The target is a DUF1617 family protein from Vagococcus: MKISLKNSDLAPIVNLLNKTTAKGRAARAISRFHKIMMAKLSQFQEDEIDTFKEHCVLDENGEVIVSEGGTVTFLDGQTEAGVKAHNELKEEDNVIDLTEFKPFIEFLMNALENSESELNINEMDTLDNLLTKLEELRKEDK

The starting binder was a nanobody, numbered here sequentially along its chain: DVQLQASGGGSVQAGGSLRLSCVASQNVFGNGLVGWYRQVPGSQRERVALIRREKEYYAGSVEGRFTISRDNAKNSIYLQMNNLKPEDSAVYYCRAIDGSIYWGQGTQVTVSS

In silico complex, binder last:
């Protein structure tokens, strides 16, 4: 039982889960799914750092120099390659094994659907995409 | 068993208007995430307009040309489509998420230049 998510989907999903309120088993389902998503997001963030180290100006300790505004400085001639590499990384799929999460899928879907939190357009897109993927996964298990 | 029936599609010239309707056999539009999607052959199904908790959300490509509405007394949602463009040509599907996901069968919209 596996779900496929792009690296660029991970942070929006984590943010959506942080805004989702629930009680009982639904709250536990959110908490467990959040941990799974956070593990993948952390790995993506490490991969982002590695990508920037290949293309960006580094300090004396080998760390990427990040400006006050959170931007990096590319090495001379590396901007196009670095941006392309980063975009490709964001589009990479994560195949996530949800076999142990199987008993919680319906509780997670109900929590997401019934949450009273206000969502903006991007958060609505994230919610809709996630619910669609979870429903497809539920149907395959039957 | 919930059934969603979409209707109101057809052929229209660019700049024209159509109004799509979707009626549900049970009350599934009042409390859930509901809306309209469209699919062009060879492409992924894309979101067009959604309602959640009385707030409306639209895809950028329909930029104030489309209006979604809901009539809970009739178990219905609607999509008013104005200033239609050839790129709006697609099969339009209604969807409701209310404990489960329910899809309509789709209605064809064809916009000629």
């Amino acid at each position: 039982m596996k779900i496929s998510l792009k690296n660029s989907d991970l942070a929006p999903i984590v943010n959506l889960l942080n805004k989702t309120t629930a009680k009982g088993r639904a709250a536990r389902a959110i908490s467990r799914f959040h941990k799974i998503m956070m593990a993948k997001l952390s790995q993506f963030q490490e991969d982002e750092i590695d990508t920037f180290k290949e293309h960006c100006v580094l300090d004396e300790n080998g760390e990427v120099i990040v400006s006050e505004g959170g931007t990096v400085t590319f090495l001379d001639g590396q901007t196009e390659a670095g941006v392309k590499a980063h975009n490709e990384l964001k589009e990479e799929d994560n195949v996530i094994d949800l076999t142990e999460f199987k008993p919680f899928i319906e509780f997670l879907m109900n929590a997401l659907e019934n949450s009273e939190s206000e969502l903006n357009i991007n958060e609505m897109d994230t919610l809709d995409n996630l619910l669609t993927k979870l429903e497809e996964l539920r149907k395959e298990d039957k | 068993d919930v059934q969603l029936q979409a209707s109101g599609g057809g052929s229209v010239q660019a700049g024209g208007s159509l109004r799509l309707s979707c009626v549900a056999s049970q009350n599934v539009f009042g409390n859930g995430l509901v809306g309209w999607y469209r699919q062009v052959p060879g492409s992924q199904r894309e979101r067009v307009a959604l309602i959640r908790r009385e707030k409306e959300y639209y895809a950028g490509s329909v930029e104030g040309r489309f209006t979604i509405s809901r009539d809970n007394a009739k178990n219905s949602i609607y999509l008013q489509m104005n200033n239609l463009k050839p790129e709006d040509s697609a099969v339009y599907y209604c969807r409701a998420i209310d404990g489960s996901i329910y899809w309509g069968q789709g209605t064809q919209v064809t916009v000629s230049s």

All structures and binding effects described here were predicted by computation, and none was measured in a laboratory.

The first trial combined Leu33Gly in the binder's CDR1, Leu50Glu in CDR2 and Asp98Val in CDR3, and ranked lower than the starting design. Leu33 had packed against the target's Met124 and Asp128, while Leu50 grazed Met124 and Asp98 grazed target Glu113. The variant had no reliable pose. Stripping hydrophobic cover from Met124 while adding a carboxylate near an acidic helix probably hurt, but the changes cannot be judged separately.

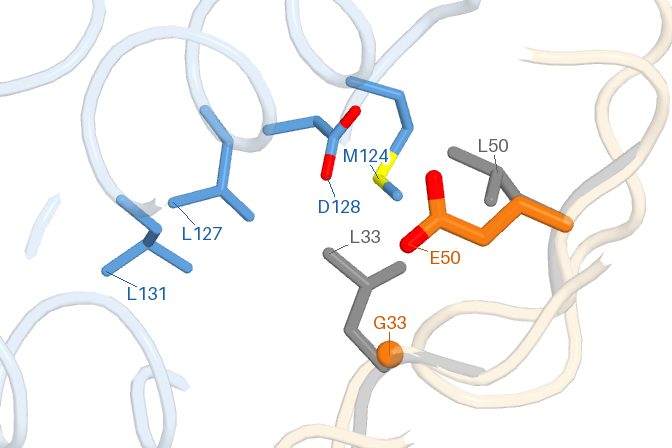
Leu33Gly and Leu50Glu are laid onto the earlier pose, with old side chains in gray, new ones in orange, and target Met124, Leu127, Asp128 and Leu131 in blue. Throughout, dashed lines are the polar contacts of just the one model drawn; a bond that most other predictions lack is treated as absent in the text.

Gly99Asn, also made on the starting design, weakened predicted binding. The glycine's backbone had hydrogen-bonded to target Glu113, and with asparagine the binder could not be placed with confidence. This part of CDR3 may need glycine's small size or backbone freedom.

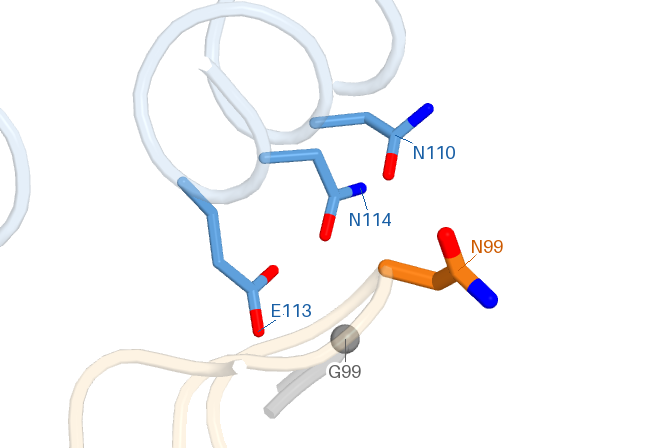
Gly99Asn is shown beside target Asn110, Glu113 and Asn114.

Ile101Met, further along CDR3, ranked far higher and became the best design so far. Isoleucine had rested on target Thr132 and Glu135, whereas methionine rested on Glu135 alone. Elsewhere, binder Lys55 gained a hydrogen bond to the backbone of target Leu119, and binder Leu33 lost its packing on Asp128. A flexible, unbranched side chain may have let the nanobody settle better, though the contacts do not explain so large a gain.

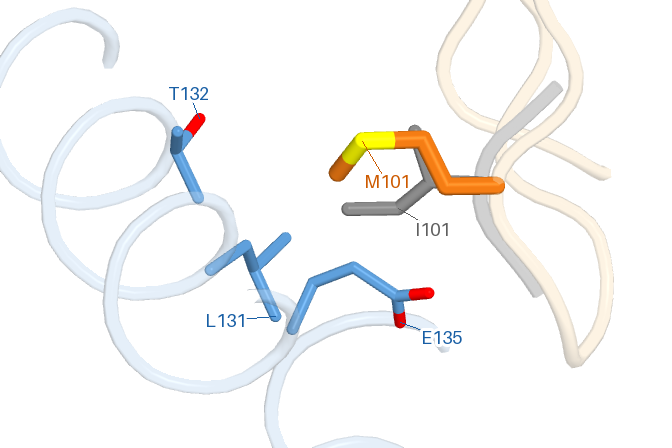
Ile101Met is shown with target Leu131, Thr132 and Glu135.

With Met101 carried forward, Ser100Thr left the ranking about the same and was not kept. Serine had only brushed target Arg138, and threonine brushed both Arg138 and Glu135, so the extra methyl group apparently found little to do.

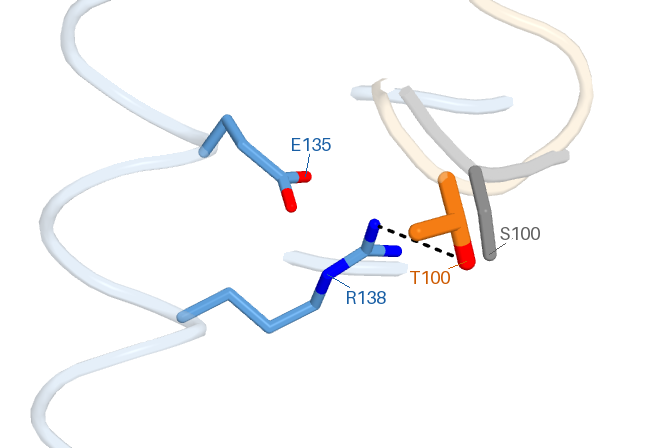
Ser100Thr appears next to target Glu135 and Arg138.

Arg52Gln, in CDR2, was computed to be highly unfavorable. The arginine had hydrogen-bonded to the backbone of Ser115 and Ser117 in a target loop while lying against Leu119 and Met124. No dependable pose emerged for glutamine, which is shorter and neutral and probably could not do both jobs.

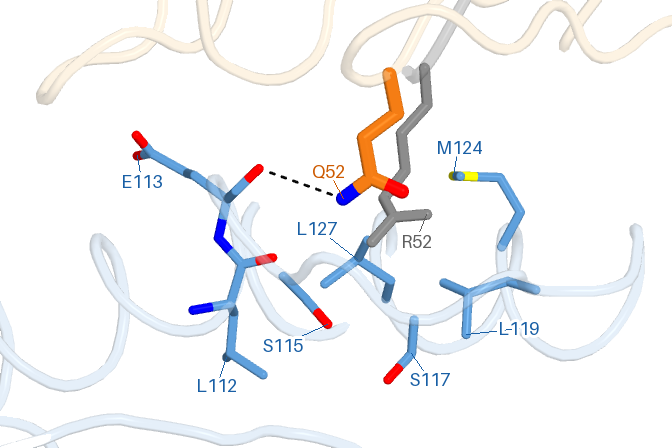
Arg52Gln is shown among target residues including Ser115, Ser117, Leu119 and Met124.

Tyr58Phe made no appreciable difference to predicted binding, and the tyrosine stayed. Either ring made only glancing contact with target Ile121, suggesting that the hydroxyl contributed little.

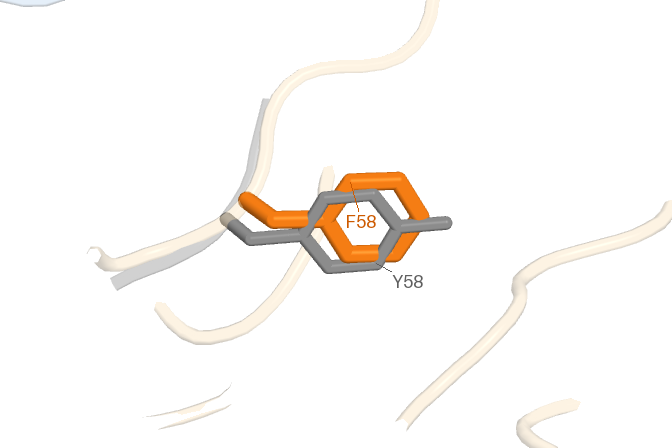
The binder's Tyr58Phe change is shown with no target residue close enough to draw.

Leu33Ile ranked higher and joined Met101 in the best design so far. Leucine had packed on target Met124, while isoleucine made lighter contacts spread over Met124, Leu127 and Leu131. Binder Tyr57 also regained packing against target Asn120. The β-branched shape may suit this hydrophobic helix face, although such faint contacts offer only a partial explanation.

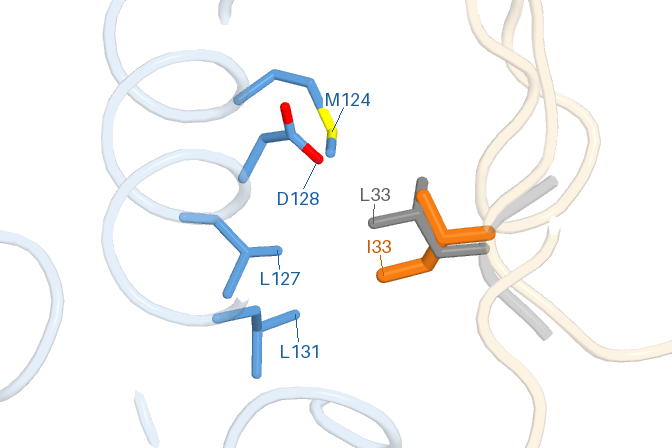
Leu33Ile faces target Met124, Leu127, Asp128 and Leu131.

Predicted binding was far weaker with Tyr57Leu. This CDR2 tyrosine had lain across target Leu119, Asn120, Ile121 and Met124 and hydrogen-bonded to the Leu119 backbone. The variant's placement was uncertain, but hydrophobicity alone seems insufficient here, since leucine offers neither the broad ring nor the hydroxyl.

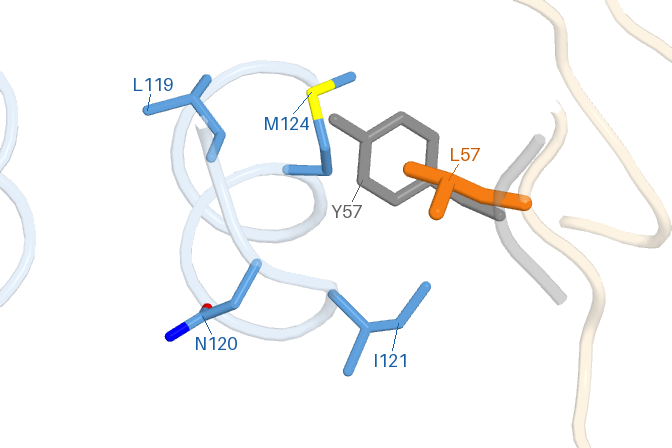
Tyr57Leu is shown against target Leu119, Asn120, Ile121 and Met124.

Ser100Thr came up again, now alongside Ile33, and the ranking was essentially unchanged. Both side chains merely skimmed target Arg138, as expected of a peripheral position, and serine was retained.

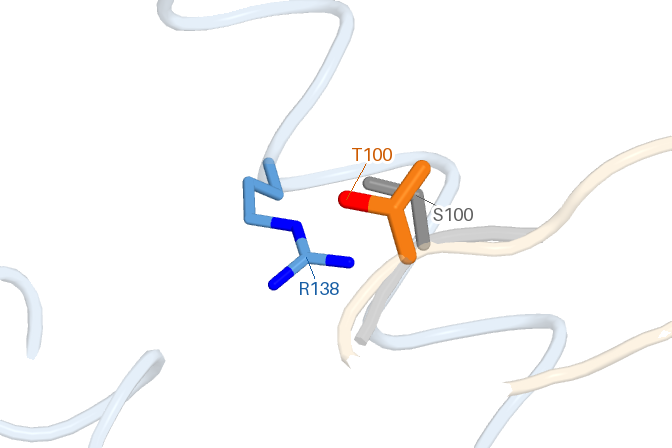
Ser100Thr is shown near target Arg138.

The next trial combined Arg53Tyr, Lys55Trp and Ile97Phe and ranked about level with the best design so far, so none was adopted. Tyr53 kept the arginine's packing on target Glu116, added packing on Ser115 and hydrogen-bonded to the backbone of Asn114 and Ser115. Trp55 lay against target Ser117 and Glu118 but gave up the lysine's bond to Leu119. Phe97 reached target Met109 as well as Glu113 and Leu131, and binder Ile33 closed onto Met124. The lost hydrogen bond may have offset these additions; a richer set of contacts did not by itself strengthen predicted binding.

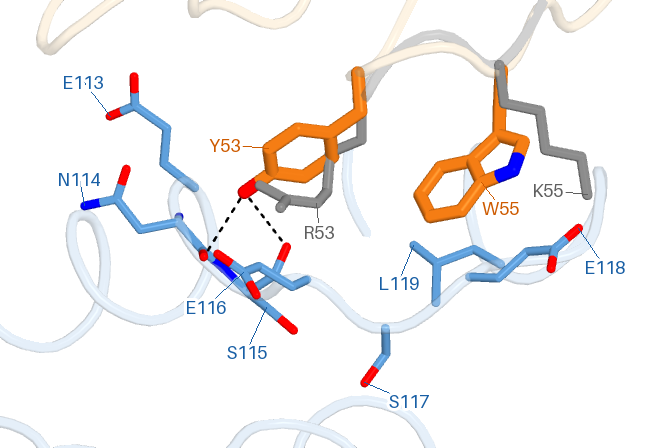
Arg53Tyr and Lys55Trp are shown along the target stretch from Glu113 to Leu119.

Together, Arg53Phe, Tyr57His and Tyr58Thr ranked far lower. Arg53 had packed on target Glu116 and Tyr58 had just reached Ile121, but the variant gave no trustworthy pose to compare. Given Tyr57Leu, losing Tyr57's broad contact with the target is the likeliest cause, though this trial did not isolate it.

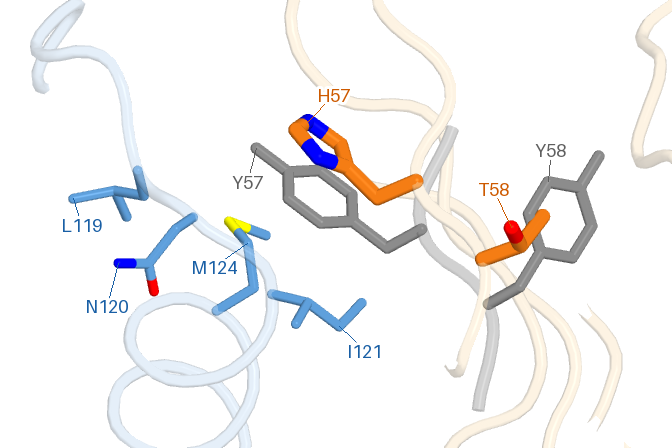
Tyr57His and Tyr58Thr appear with target Leu119, Asn120, Ile121 and Met124.

Arg52His made predicted binding much weaker. Histidine still packed on target Met124 and found the backbone of Glu113, but lost the bonds to Ser115 and Ser117 and the contact with Leu119. Binder Ile33 gained packing on Met124 and Leu127, and binder Arg53 bonded to the Asn114 backbone, without making up the difference. As with glutamine, the shorter side chain probably could not span the target loop.

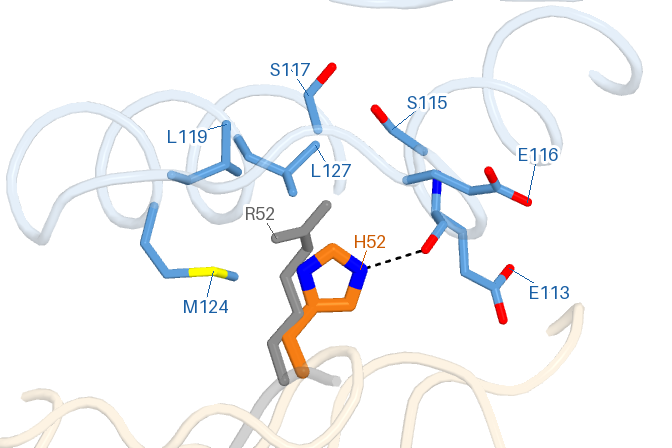
Arg52His is shown with target residues including Glu113, Ser115, Ser117, Leu119 and Met124.

The combination of Gly30Val, Arg52Lys and Glu56Ile was computed to be unfavorable. Binder positions 30 and 56 had no persistent contact with the target before or after. Lys52 kept the bond to target Ser115 and packed on Met124 and Leu127, but lost Ser117 and Leu119. Positive charge thus seems an incomplete substitute for arginine's branched guanidinium group, although the other changes may have acted indirectly.

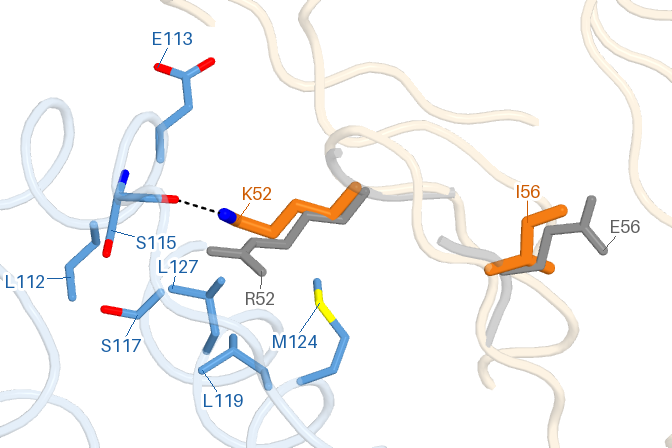
Arg52Lys and Glu56Ile are shown with target residues including Ser115, Ser117, Leu119, Met124 and Leu127.

A trial confined to CDR3, with Ile97His, Gly99Asn and Met101Tyr, ranked far lower. His97 retained the contacts with target Glu113 and Leu131. Tyr101 extended its packing from target Glu135 to Leu131 and Thr132 and hydrogen-bonded to Thr132, and binder Ile33 and Arg52 gained packing too. Asn99, however, kept a backbone bond to target Arg138 while losing the one to Glu113. That fits the earlier Gly99Asn result, but a polar histidine against Leu131 or the bulk of tyrosine could also have been costly.

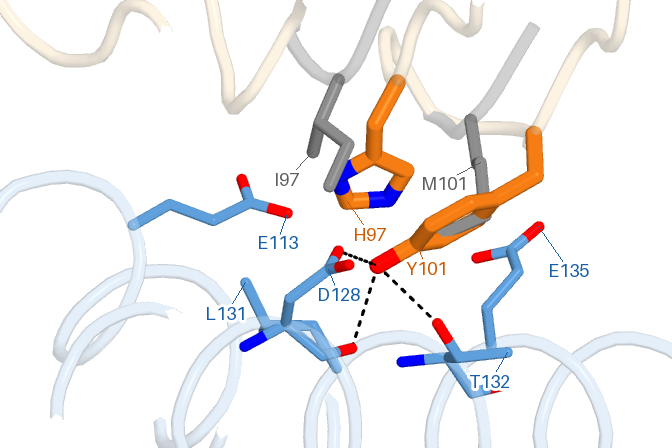
Met101Tyr and Ile97His face target Glu113, Asp128, Leu131, Thr132 and Glu135.

With Arg52Tyr, Tyr57Lys and Ser100Arg, predicted binding fell sharply. No convincing arrangement of the complex was found. Ser100 had hardly engaged target Arg138, so the more plausible cause is the removal of Arg52 and Tyr57, both of which had held the target loop by its backbone.

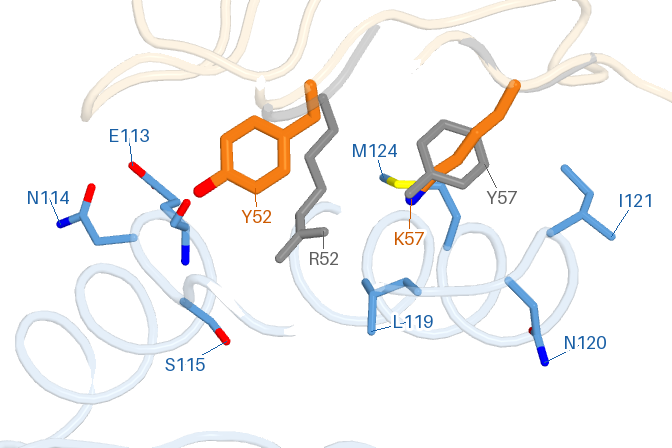
Arg52Tyr and Tyr57Lys are laid onto the earlier pose, near target residues including Ser115, Leu119, Ile121 and Met124.

Leu50Ile, Ile97Phe and Asp98Lys together strengthened predicted binding, and all were carried forward. Ile50 kept leucine's packing on target Met124 and added Asp128. The larger Phe97 again reached target Met109 while holding Glu113 and Leu131. Lys98, like the aspartate, only grazed Glu113, but reversing the charge may have eased repulsion from this acidic surface. No single change can take the credit, particularly as Phe97 had already appeared in a neutral combination.

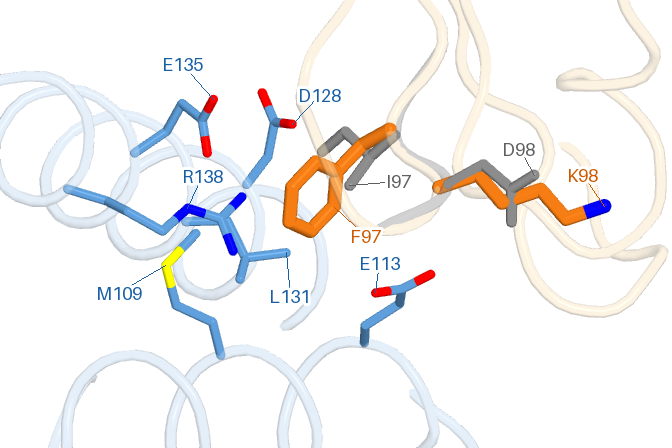
Ile97Phe and Asp98Lys are shown with target residues including Met109, Glu113 and Leu131.

Gly30Val, tested alone on that design, ranked about the same and was dropped. Neither residue at this CDR1 position engaged the target consistently.

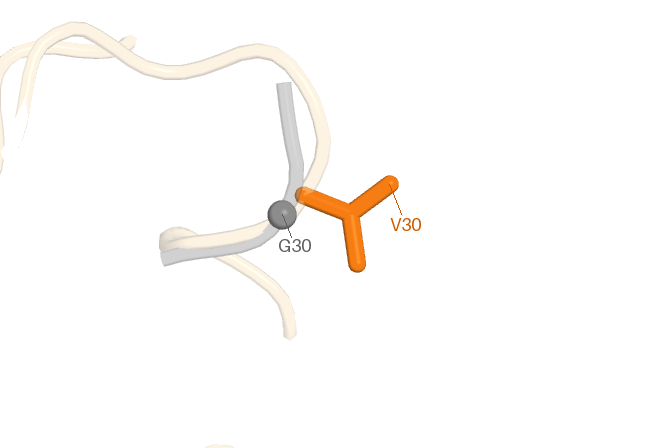
The binder's Gly30Val change is shown without target residues, as none lies close enough.

The best design overall carried Leu33Ile, Leu50Ile, Ile97Phe, Asp98Lys and Ile101Met. It ranked far higher than the start, and its interface was predicted with confidence.

Its sequence was: DVQLQASGGGSVQAGGSLRLSCVASQNVFGNGIVGWYRQVPGSQRERVAIIRREKEYYAGSVEGRFTISRDNAKNSIYLQMNNLKPEDSAVYYCRAFKGSMYWGQGTQVTVSS

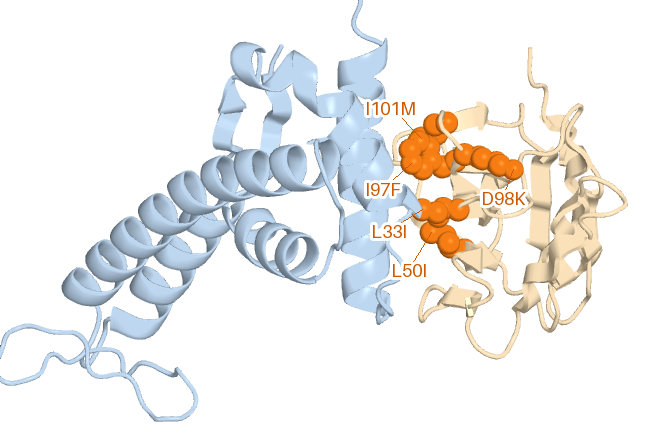
The final complex is shown with the target in pale blue, the binder in pale orange and the side chains that differ from the start as orange spheres.

Against this target, the predictions favor a binder that holds the backbone of the Ser115 to Leu119 loop while covering nearby Met124. Binder Arg52 and Tyr57 did both, and every variant replacing either ranked lower, so a long guanidinium side chain and a hydroxyl-bearing aromatic ring appear to be what those positions need. Binder Lys55 added another bond to the same loop.

On the target's acidic helix, binder Arg47 formed salt bridges to Asp125 and Asp128, while Arg95 paired with Asp128 and Tyr37 hydrogen-bonded to it. These binder residues were never varied, so their value is inferred from the modelled structure alone. Around the hydrophobic patch of target Met109, Met124, Leu127 and Leu131, the predictions favor binder Ile33 and, as a set, Ile50 and Phe97 with neighboring Lys98. They strongly favor flexible methionine over isoleucine at binder position 101, against target Thr132 and Glu135, and prefer glycine to asparagine at 99, where the backbone meets target Glu113 and Arg138.

Conservative changes at binder positions 58 and 100, and valine at 30, offered little. The predictions argue against replacing Arg52, Tyr57 or Gly99 and, more tentatively, against trading the hydrophobic side chains at 33 and 50 for a gap and a negative charge.